# Notes on a Minibinder for HypA

The target is hydrogenase maturation factor HypA from Alphaproteobacteria.

Target sequence: MHEFSVCQALMEQVTVIADQHPGGRIVGIHLYNGPLSGVDSTLLQHAFEFSKKETLFADCLLSIENHPLRVHCRNCLNDREIAVNDWTCPVCASLDTEVIGGEELILAQVQLDVP

Starting binder sequence: QRAEEIIRRLKESGDFYPKNASAYADAILIGDEIDEDDNAVLTFERPASERRPAKFAIRYLENGRLIIDQHNRIPQ

Backbone model:
């Protein structure tokens, strides 16, 4: 499952961060997920709950915040939030929009307990 | 105040400055502040990489809890 591979990459990155704080215990992870990231938040949550058992992540809570697609409208010269199923500017209806956000899964925060 | 003491001790000790083999070896402290809950917030800068922004912050909460803001992109 794609989300399982994403989960392993996430856990690897968080482990690198945690190793920067000797003795740190991983207690929380917060992600931003864009609608064009290719990652399903519900499936990623399930993959994490399965994968965390008997690991450094056993007591870690994962939270995922879904973010909208963001575009720059070249007609209005402003940034807009849009739905993935309607690529027009919500103010002027122009199709001349450039994606500026919502294409990635972002590791926003890691929470550690350090001795 | 707890946050002021934490900031003073960290700056005095230099434990989070580039001086050891830790993962912060190439990071420098570029700012400090105290948030609305009396938590110290330290902002650092290091060379950016493809998936890692140059700036990150560490918020020091009570009882040894840290919040690390890095905004690294997760590969897919």
């Amino acid at each position: 499952m794609h989300e399982f591979s994403v989960c392993q990459a996430l856990m690897e990155q968080v482990t690198v961060i945690a190793d920067q704080h000797p003795g740190g215990r991983i207690v929380g992870i917060h992600l931003y997920n864009g609608p064009l990231s290719g990652v399903d938040s519900t499936l990623l949550q399930h993959a994490f709950e399965f994968s965390k058992k008997e690991t450094l992540f056993a007591d870690c809570l994962l939270s995922i915040e879904n973010h909208p697609l963001r575009v720059h409208c070249r007609n209005c010269l402003n940034d807009r939030e849009i739905a993935v199923n309607d690529w027009t500017c919500p103010v002027c209806a122009s199709l001349d929009t450039e994606v500026i956000g919502g294409e990635e899964l972002i590791l926003a925060q890691v929470q550690l307990d350090v001795p | 105040q707890r946050a002021e003491e934490i900031i003073r001790r960290l700056k005095e000790s230099g434990d989070f400055y580039p001086k050891n083999a830790s993962a912060y070896a190439d990071a420098i402290l570029i700012g400090d502040e105290i948030d609305e809950d009396d938590n110290a917030v330290l902002t650092f800068e290091r060379p950016a990489s493809e998936r890692r922004p140059a700036k990150f912050a560490i918020r020091y909460l009570e009882n040894g809890r840290l919040i690390i803001d890095q905004h690294n992109r997760i590969p897919q």

All structures and binding effects in these notes are computed predictions; nothing here has been measured.

## The Tyr24 loop and the two ends of the binding strand

**Trial 1** takes the starting design as the current lead and makes three mutations: Y24E and R46F in loops, and Q76A at the C-terminus. By the score the variant is about level with its parent, so the starting design remains the current lead. The binder's Tyr24 hydrogen-bonds to the target's Gln20 and His21 and rests against both, whereas Glu24 keeps no lasting contact. Arg46 only grazes the target's Gln20, and Phe46 misses it. Gln76 sits against the target's Val39; the smaller Ala76 makes only marginal contacts with His2, Val6, Ser37 and Val39. Losing Tyr24's contacts would suggest a weaker interface, so the contacts do not account for this result.

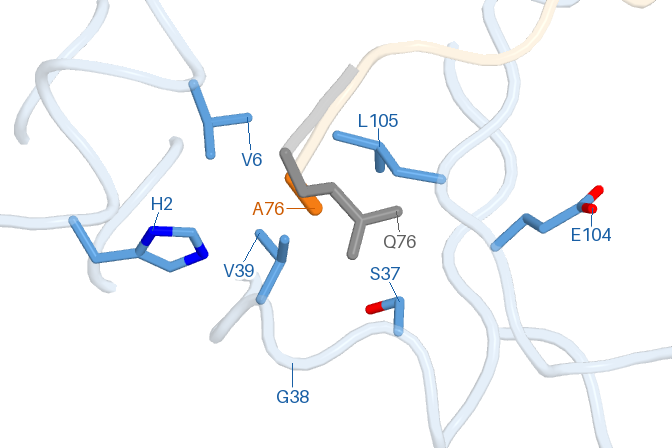
Close-up of Q76A, with the old side chain in gray, the new one in orange and target residues including His2, Val6, Ser37 and Val39 in blue. In every panel, a dashed line is a polar contact in that particular model; the text follows the consensus of the predictions, so the two can differ.

**Trial 2** makes the mutations S22D, in a loop, and L66I and N72I, both on the binder's last strand. The modelled interface improves, and this variant becomes the current lead. Position 22 has no lasting contact with the target before or after. Leu66 lies against the target's His21 and Val114; Ile66 keeps both, adds Leu112, and retains its backbone pairing with Leu112. Asn72 meets the target only through backbone pairing with Leu107, while Ile72 keeps that pairing and also rests on Gln13. A likely reason is the extra apolar contact at 66 and 72, though the trial cannot say which mutation matters more.

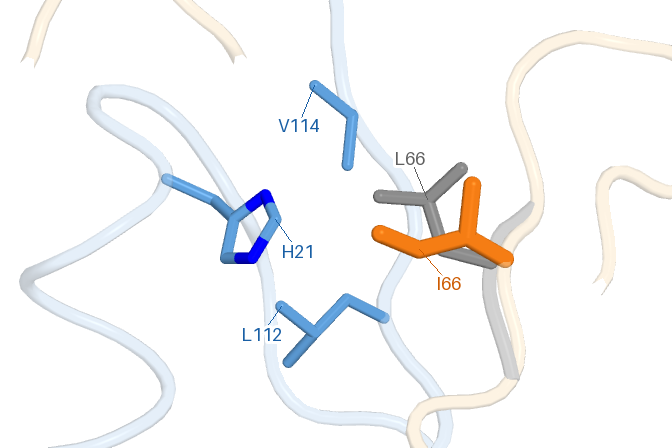
Close-up of L66I beside the target's His21, Leu112 and Val114.

**Trial 3** combines I67M, on the strand, with I74E and Q76L, just beyond its end. The result is expected to be a far weaker binder, and the current lead stands. Ile67 touches the target's Gln109 and Gln111; Met67 touches Val27 and Gln111. Ile74 nestles among the target's Leu10, Gln13, Leu105 and Leu107, but Glu74 keeps only a backbone pairing, now with Leu107. The side chain of Gln76 hydrogen-bonds to the backbone of the target's Ser37, whereas Leu76 moves in against Leu10, Leu105 and Leu107. The whole binder shifts. Glutamate's charge probably suits those leucines poorly, but the three mutations are not separated.

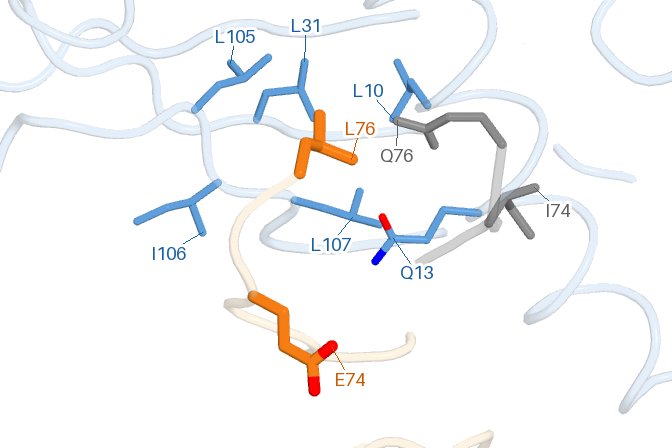
Close-up of I74E and Q76L, with the old binder laid onto the new pose, near the target's Leu10, Gln13, Leu105 and Leu107.

## The middle of the strand

**Trial 4** introduces N20L in a loop, with I66R and I67L on the strand. The score barely separates it from the current lead, which is kept. Asn20 rests on the target's Pro22; Leu20 gives that up for a slight touch on Gln20. Arg66 keeps the backbone pairing with Leu112 and the contact with Val114, and gains a hydrogen bond to His21, but its side chain no longer rests on Leu112. Leu67 touches the same Gln109 and Gln111 as Ile67 did. At position 66, arginine's new polar contact may offset the apolar contact it loses.

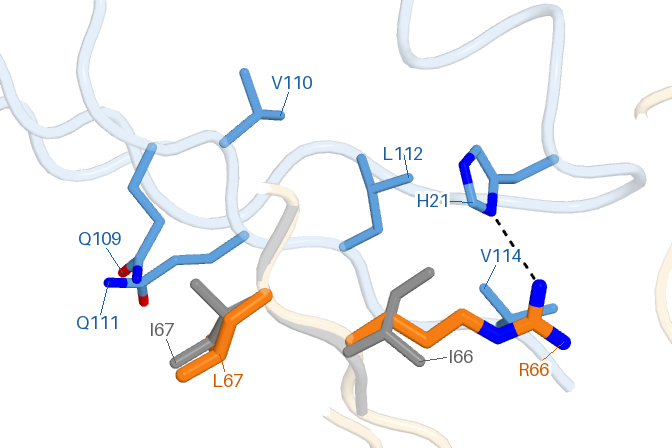
Close-up of I66R and I67L beside the target's His21, Gln109, Gln111, Leu112 and Val114.

**Trial 5** carries I34V, on the binder's first strand, P53A, in a loop, and I72N, on the last strand. It is inferior by the score, so the current lead does not change. Positions 34 and 53 make no lasting contact with the target in either version. Ile72 rests on the target's Gln13 and pairs through its backbone with Leu107; Asn72 keeps only the pairing. The smaller apolar surface of asparagine is a plausible cause. Trial 2 makes the reverse change at 72 and goes the other way, which agrees, although neither trial isolates the position.

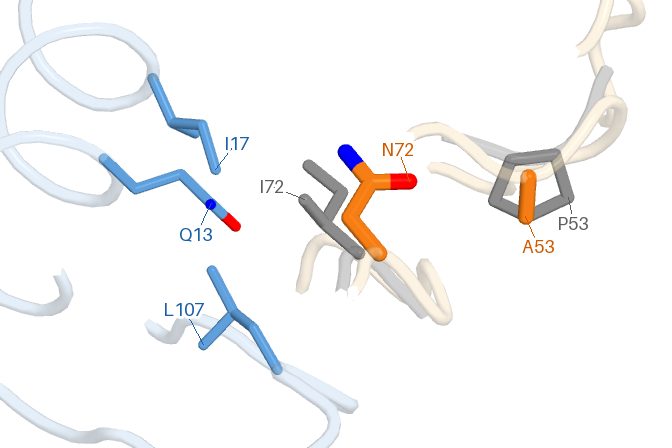
Close-up of I72N and P53A, with the target's Gln13, Ile17 and Leu107.

**Trial 6** tests I58Q, on the neighboring strand, together with I68P and I72M on the binding strand. The modelled interface deteriorates badly, and the current lead is retained. No reliable placement of the variant emerges, so its new contacts cannot be read. In the lead, Ile58 only brushes the target's His21. Ile68 rests on Ile17, His21 and Leu112 and pairs through its backbone with Val110, while Ile72 lies on Gln13. Proline generally fits poorly inside a paired strand, which makes P68 the leading suspect, but not a proven one.

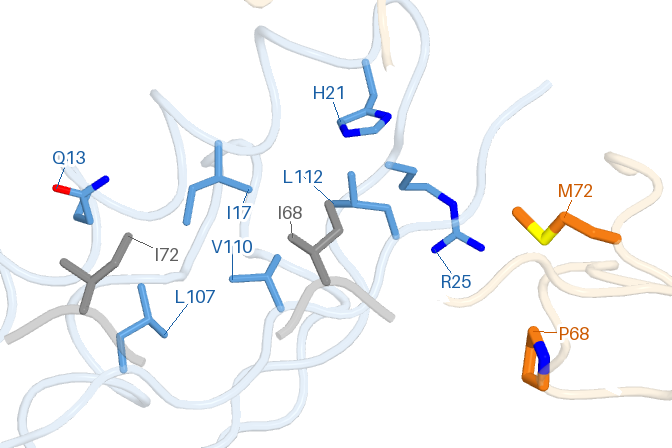
Close-up of I68P and I72M, with the variant laid onto the earlier design's pose, near the target's Gln13, Ile17, His21, Val110 and Leu112.

**Trial 7** brings in N20D, I66F and Q70K. It is far inferior by the score and leaves the current lead in place. Again the prediction does not settle on a dependable arrangement, so only the old contacts can be described. Asn20 rests on the target's Pro22. Ile66 lies against His21, Leu112 and Val114 and pairs with Leu112. Gln70 meets the target through backbone pairing with Ala108. Phenylalanine's bulk at 66 or lysine's charge at 70 could be responsible, and the trial cannot tell them apart.

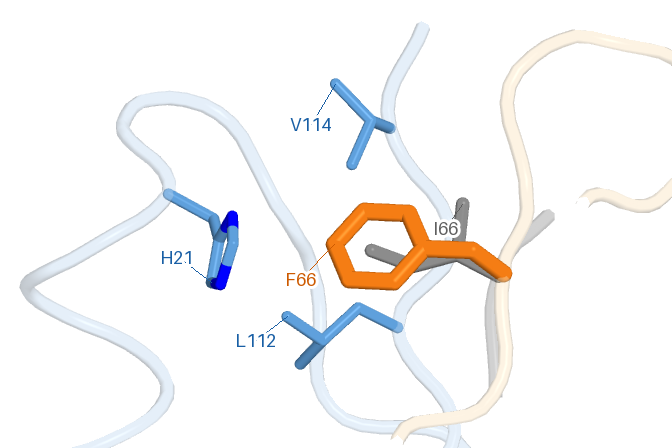
Close-up of I66F beside the target's His21, Leu112 and Val114.

## Flanking loops and charged positions

**Trial 8** joins Y24L, D69K and I74P. It is expected to bind much more weakly than the current lead, which is kept, and the binder adopts a different pose. Leu24 has none of Tyr24's contacts with the target's Gln20 and His21. Asp69 rests on Gln109, whereas Lys69 pairs through its backbone with Leu112 and Val114. Pro74 loses everything Ile74 had: the side-chain contacts with Leu10, Gln13, Leu105 and Leu107, and the backbone pairing with Leu105. That loss of apolar contact at 74 is a plausible contributor to the drop.

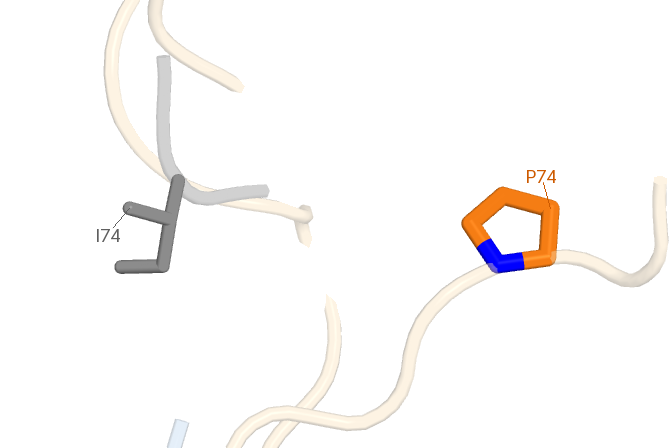
Close-up of I74P, with the old binder laid onto the new pose and no target residue near enough to be drawn.

**Trial 9** makes P18A and R51H, both in loops, and R65L, at the start of the binding strand. The variant is a weaker binder by prediction, so the current lead holds. Pro18 touches the target's His21 and Pro22, and Ala18 touches neither. Arg51 brushes Gln13, a contact His51 lacks. Arg65 forms a salt bridge with Asp113 and hydrogen-bonds to Gln111; Leu65 has only faint contacts with Val27, Gln111, Leu112 and Asp113. An uncharged leucine cannot replace the salt bridge, which probably accounts for part of the loss.

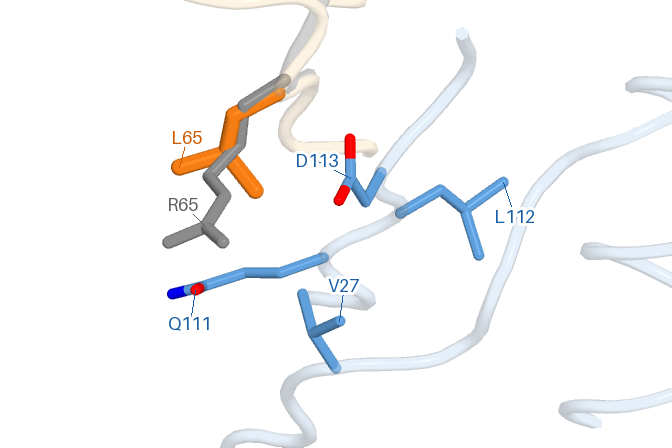
Close-up of R65L near the target's Val27, Gln111, Leu112 and Asp113.

**Trial 10** combines Y24H, H71M and P75R. The modelled interface deteriorates, and the current lead remains. His24 still rests on the target's Gln20 but has lost both hydrogen bonds and the contact with His21. Met71 reproduces the contacts of His71: Tyr32, Ile106 and Ala108 by side chain, and Leu107 by backbone pairing. Arg75, like Pro75, merely skims Ala9. The lost hydrogen bonds at 24 may contribute, but Glu24 loses them too in trial 1 without a clear penalty, so the contacts explain this result only in part.

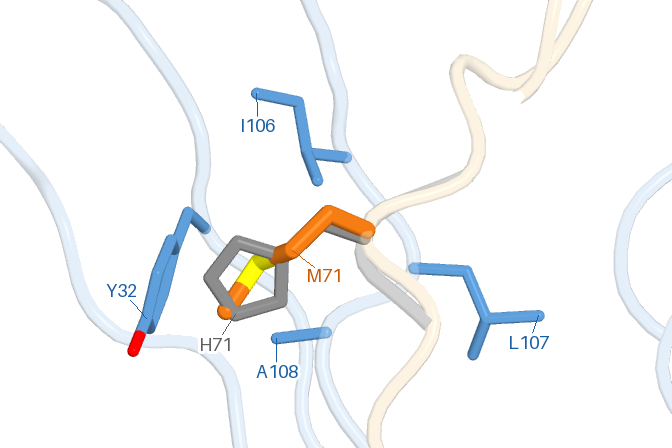
Close-up of H71M, with the target's Tyr32, Ile106, Leu107 and Ala108.

**Trial 11** puts together P18L, S49T and I72V. Its predicted binding is essentially unchanged, and the current lead is kept. Leu18 gives up Pro18's contacts with the target's His21 and Pro22. Position 49 does not engage the target in either form. Val72 retains both the contact with Gln13 and the backbone pairing with Leu107. Valine is also apolar and only slightly smaller than isoleucine, which probably explains why it serves here.

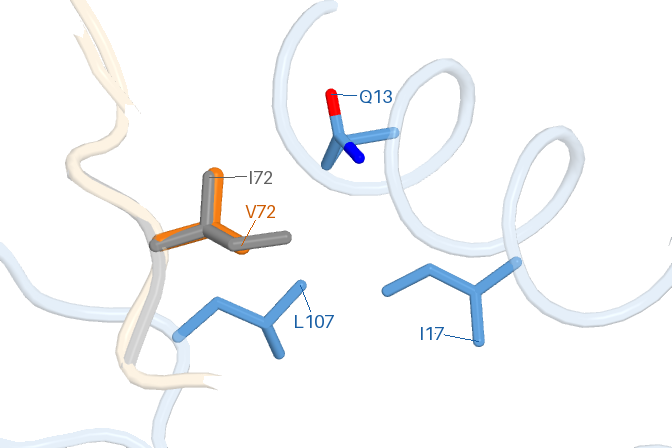
Close-up of I72V beside the target's Gln13, Ile17 and Leu107.

**Trial 12** contains G64R, just before the binding strand, and D69W and R73I, within it. It scores below the current lead, which therefore stays. Arg64 keeps Gly64's backbone pairing with the target's Val114 and adds contacts with Val114 and Pro115. Trp69 rests on Gln109, as Asp69 did. Arg73 forms a salt bridge with Glu104 and touches Ile106; Ile73 still touches Glu104, but the salt bridge and the Ile106 contact are gone. Losing that charge pairing is a reasonable explanation, though not an isolated one.

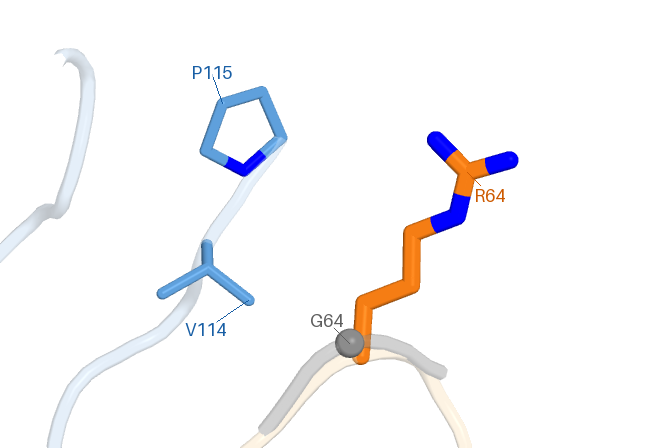
Close-up of G64R beside the target's Val114 and Pro115.

## The strand's side chains, revisited

**Trial 13** swaps three strand residues: R65H, I68V and Q70M. The score shows no real difference, and the current lead is unchanged. His65 keeps the hydrogen bond to the target's Gln111 and touches Leu112 and Asp113, but has no salt bridge. Val68 keeps its backbone pairing with Val110 and loses Ile68's contacts with Ile17, His21 and Leu112. Met70 keeps the pairing with Ala108 and adds side-chain contacts with Ile17, Leu107, Ala108, Gln109 and Val110. The long apolar methionine may compensate for the shorter valine.

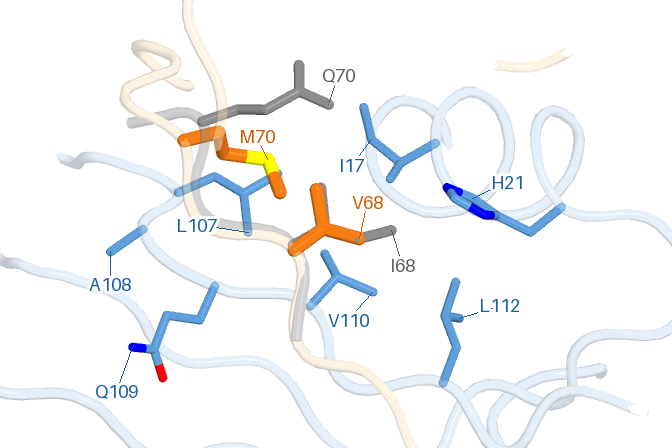
Close-up of I68V and Q70M among the target's Ile17, His21, Leu107, Ala108, Val110 and Leu112.

**Trial 14** has R51Q, H71I and I74Y. It is expected to be a much weaker binder, and the current lead survives. Gln51 loses Arg51's light touch on the target's Gln13. Ile71 holds on to Ile106 alone, without Tyr32, Ala108 or the backbone pairing with Leu107. Tyr74 keeps Leu10, Leu105 and Leu107 but not Gln13. The reduced contact at 71 fits the result, and tyrosine's greater size at 74 may add to it.

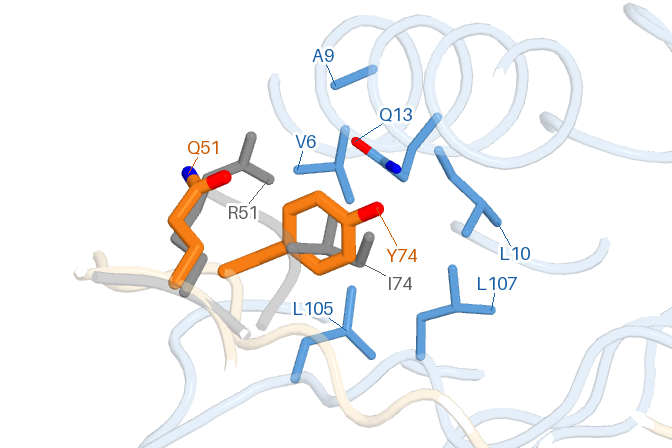
Close-up of I74Y and R51Q near the target's Leu10, Gln13, Leu105 and Leu107.

**Trial 15** applies G64V, R65T and H71T. The modelled interface is far worse, so the current lead is not replaced. The variant has no trustworthy pose from which to read contacts. What is at stake is clear from the lead: Gly64's pairing with the target's Val114, Arg65's salt bridge with Asp113, and His71's contacts with Tyr32, Ile106 and Ala108. Threonine is uncharged and shorter than either residue it replaces, so it probably cannot supply the same contacts.

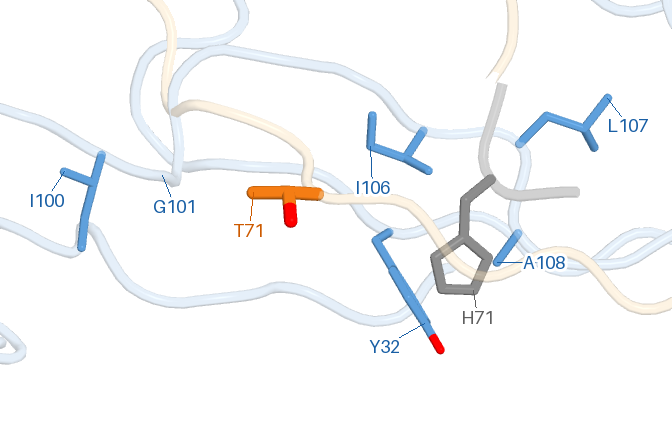
Close-up of H71T, with the variant laid onto the earlier design's pose, near the target's Tyr32, Ile106, Leu107 and Ala108.

**Trial 16** makes P18L, F44Y and H71R. Predicted binding comes out much the same, and the current lead continues. Leu18 again lacks Pro18's contacts with the target's His21 and Pro22, and position 44 is away from the target in both versions. Arg71 preserves all of His71's contacts, with Tyr32, Ile106, Ala108 and the backbone of Leu107. Arginine is evidently long enough to cover the same residues in the model.

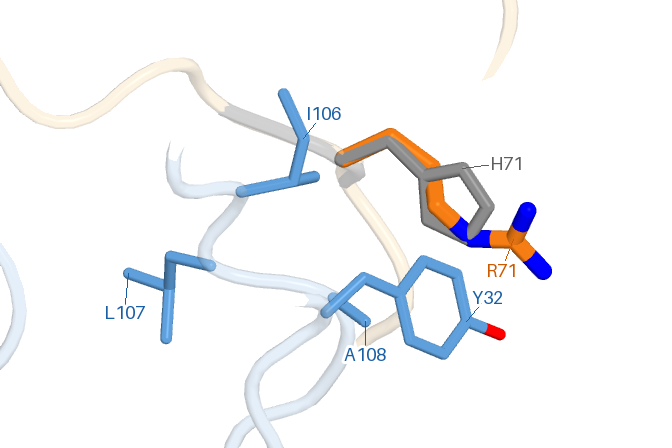
Close-up of H71R beside the target's Tyr32, Ile106, Leu107 and Ala108.

**Trial 17** introduces N20D, I58A and I67S. It is superior by the score and becomes the current lead. Asp20 rests on the target's Pro22, just as Asn20 did. Ala58 no longer grazes His21. Ser67 has only light contacts with Gln109, Val110 and Gln111, where Ile67 sat firmly on the two glutamines. Elsewhere, Tyr17 gains side-chain hydrogen bonds to the backbone of His21 and Pro22, while Tyr24 loses its hydrogen bond to Gln20. Small, polar serine may suit these polar neighbors, but the contacts at the mutated positions do not explain the gain.

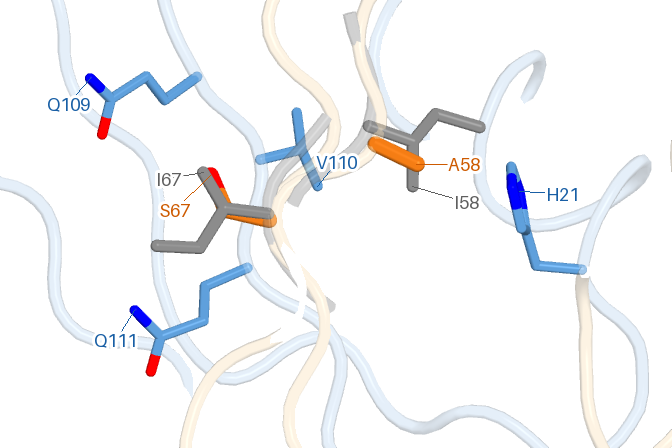
Close-up of I67S and I58A, with the target's His21, Gln109, Val110 and Gln111.

The variant from trial 17 is the best design overall, and it is predicted to be far better than the starting design. It carries S22D, L66I and N72I from trial 2, plus N20D, I58A and I67S.

Final binder sequence: QRAEEIIRRLKESGDFYPKDADAYADAILIGDEIDEDDNAVLTFERPASERRPAKFAARYLENGRISIDQHIRIPQ

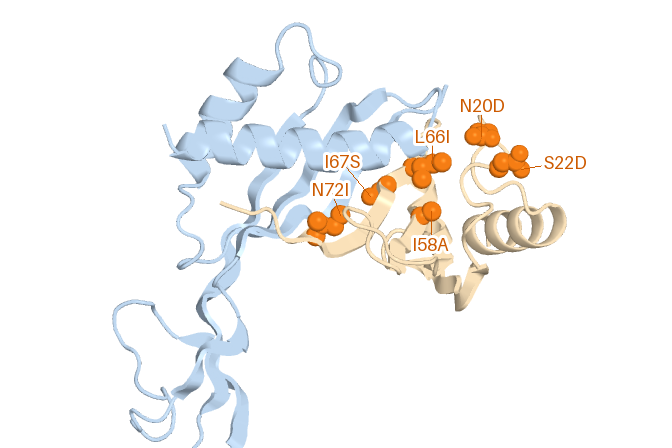
The whole final complex, with the target in pale blue, the binder in pale orange and the side chains that differ from the starting design as orange spheres.

## What this target wants from a binder

The predictions favor a binder strand, roughly residues 64 to 74, that pairs along the target's strand from Leu105 to Val114. Proline within it looks risky: P68 appears in a trial that fails badly, though in company.

At 74, the predictions favor isoleucine against the target's Leu10, Leu105 and Leu107. Glutamate, proline and tyrosine all occur in far weaker variants, each alongside other mutations. At 72, isoleucine or valine suits Gln13 and Leu107 better than asparagine appears to. At 66, isoleucine serves well and arginine is tolerated, while phenylalanine is doubtful. At 68, isoleucine is the safe choice, and valine holds up when Met70 accompanies it.

Charge and polarity matter toward the strand's ends. Arginine at 65 can engage Asp113 and Gln111, and histidine is tolerated; leucine and threonine appear only in weaker variants. Arginine at 73 answers Glu104, though only one replacement is tried. At 71, histidine or arginine is favored over methionine, isoleucine or threonine. Position 67 accepts serine or leucine, and glycine is the cautious choice at 64.

The loops give softer lessons. Tyr24 can reach His21, yet its replacements give mixed results. Pro18 seems dispensable, since leucine there twice leaves the prediction level. The main things to avoid are charge among the target's leucines and the loss of several strand contacts at once.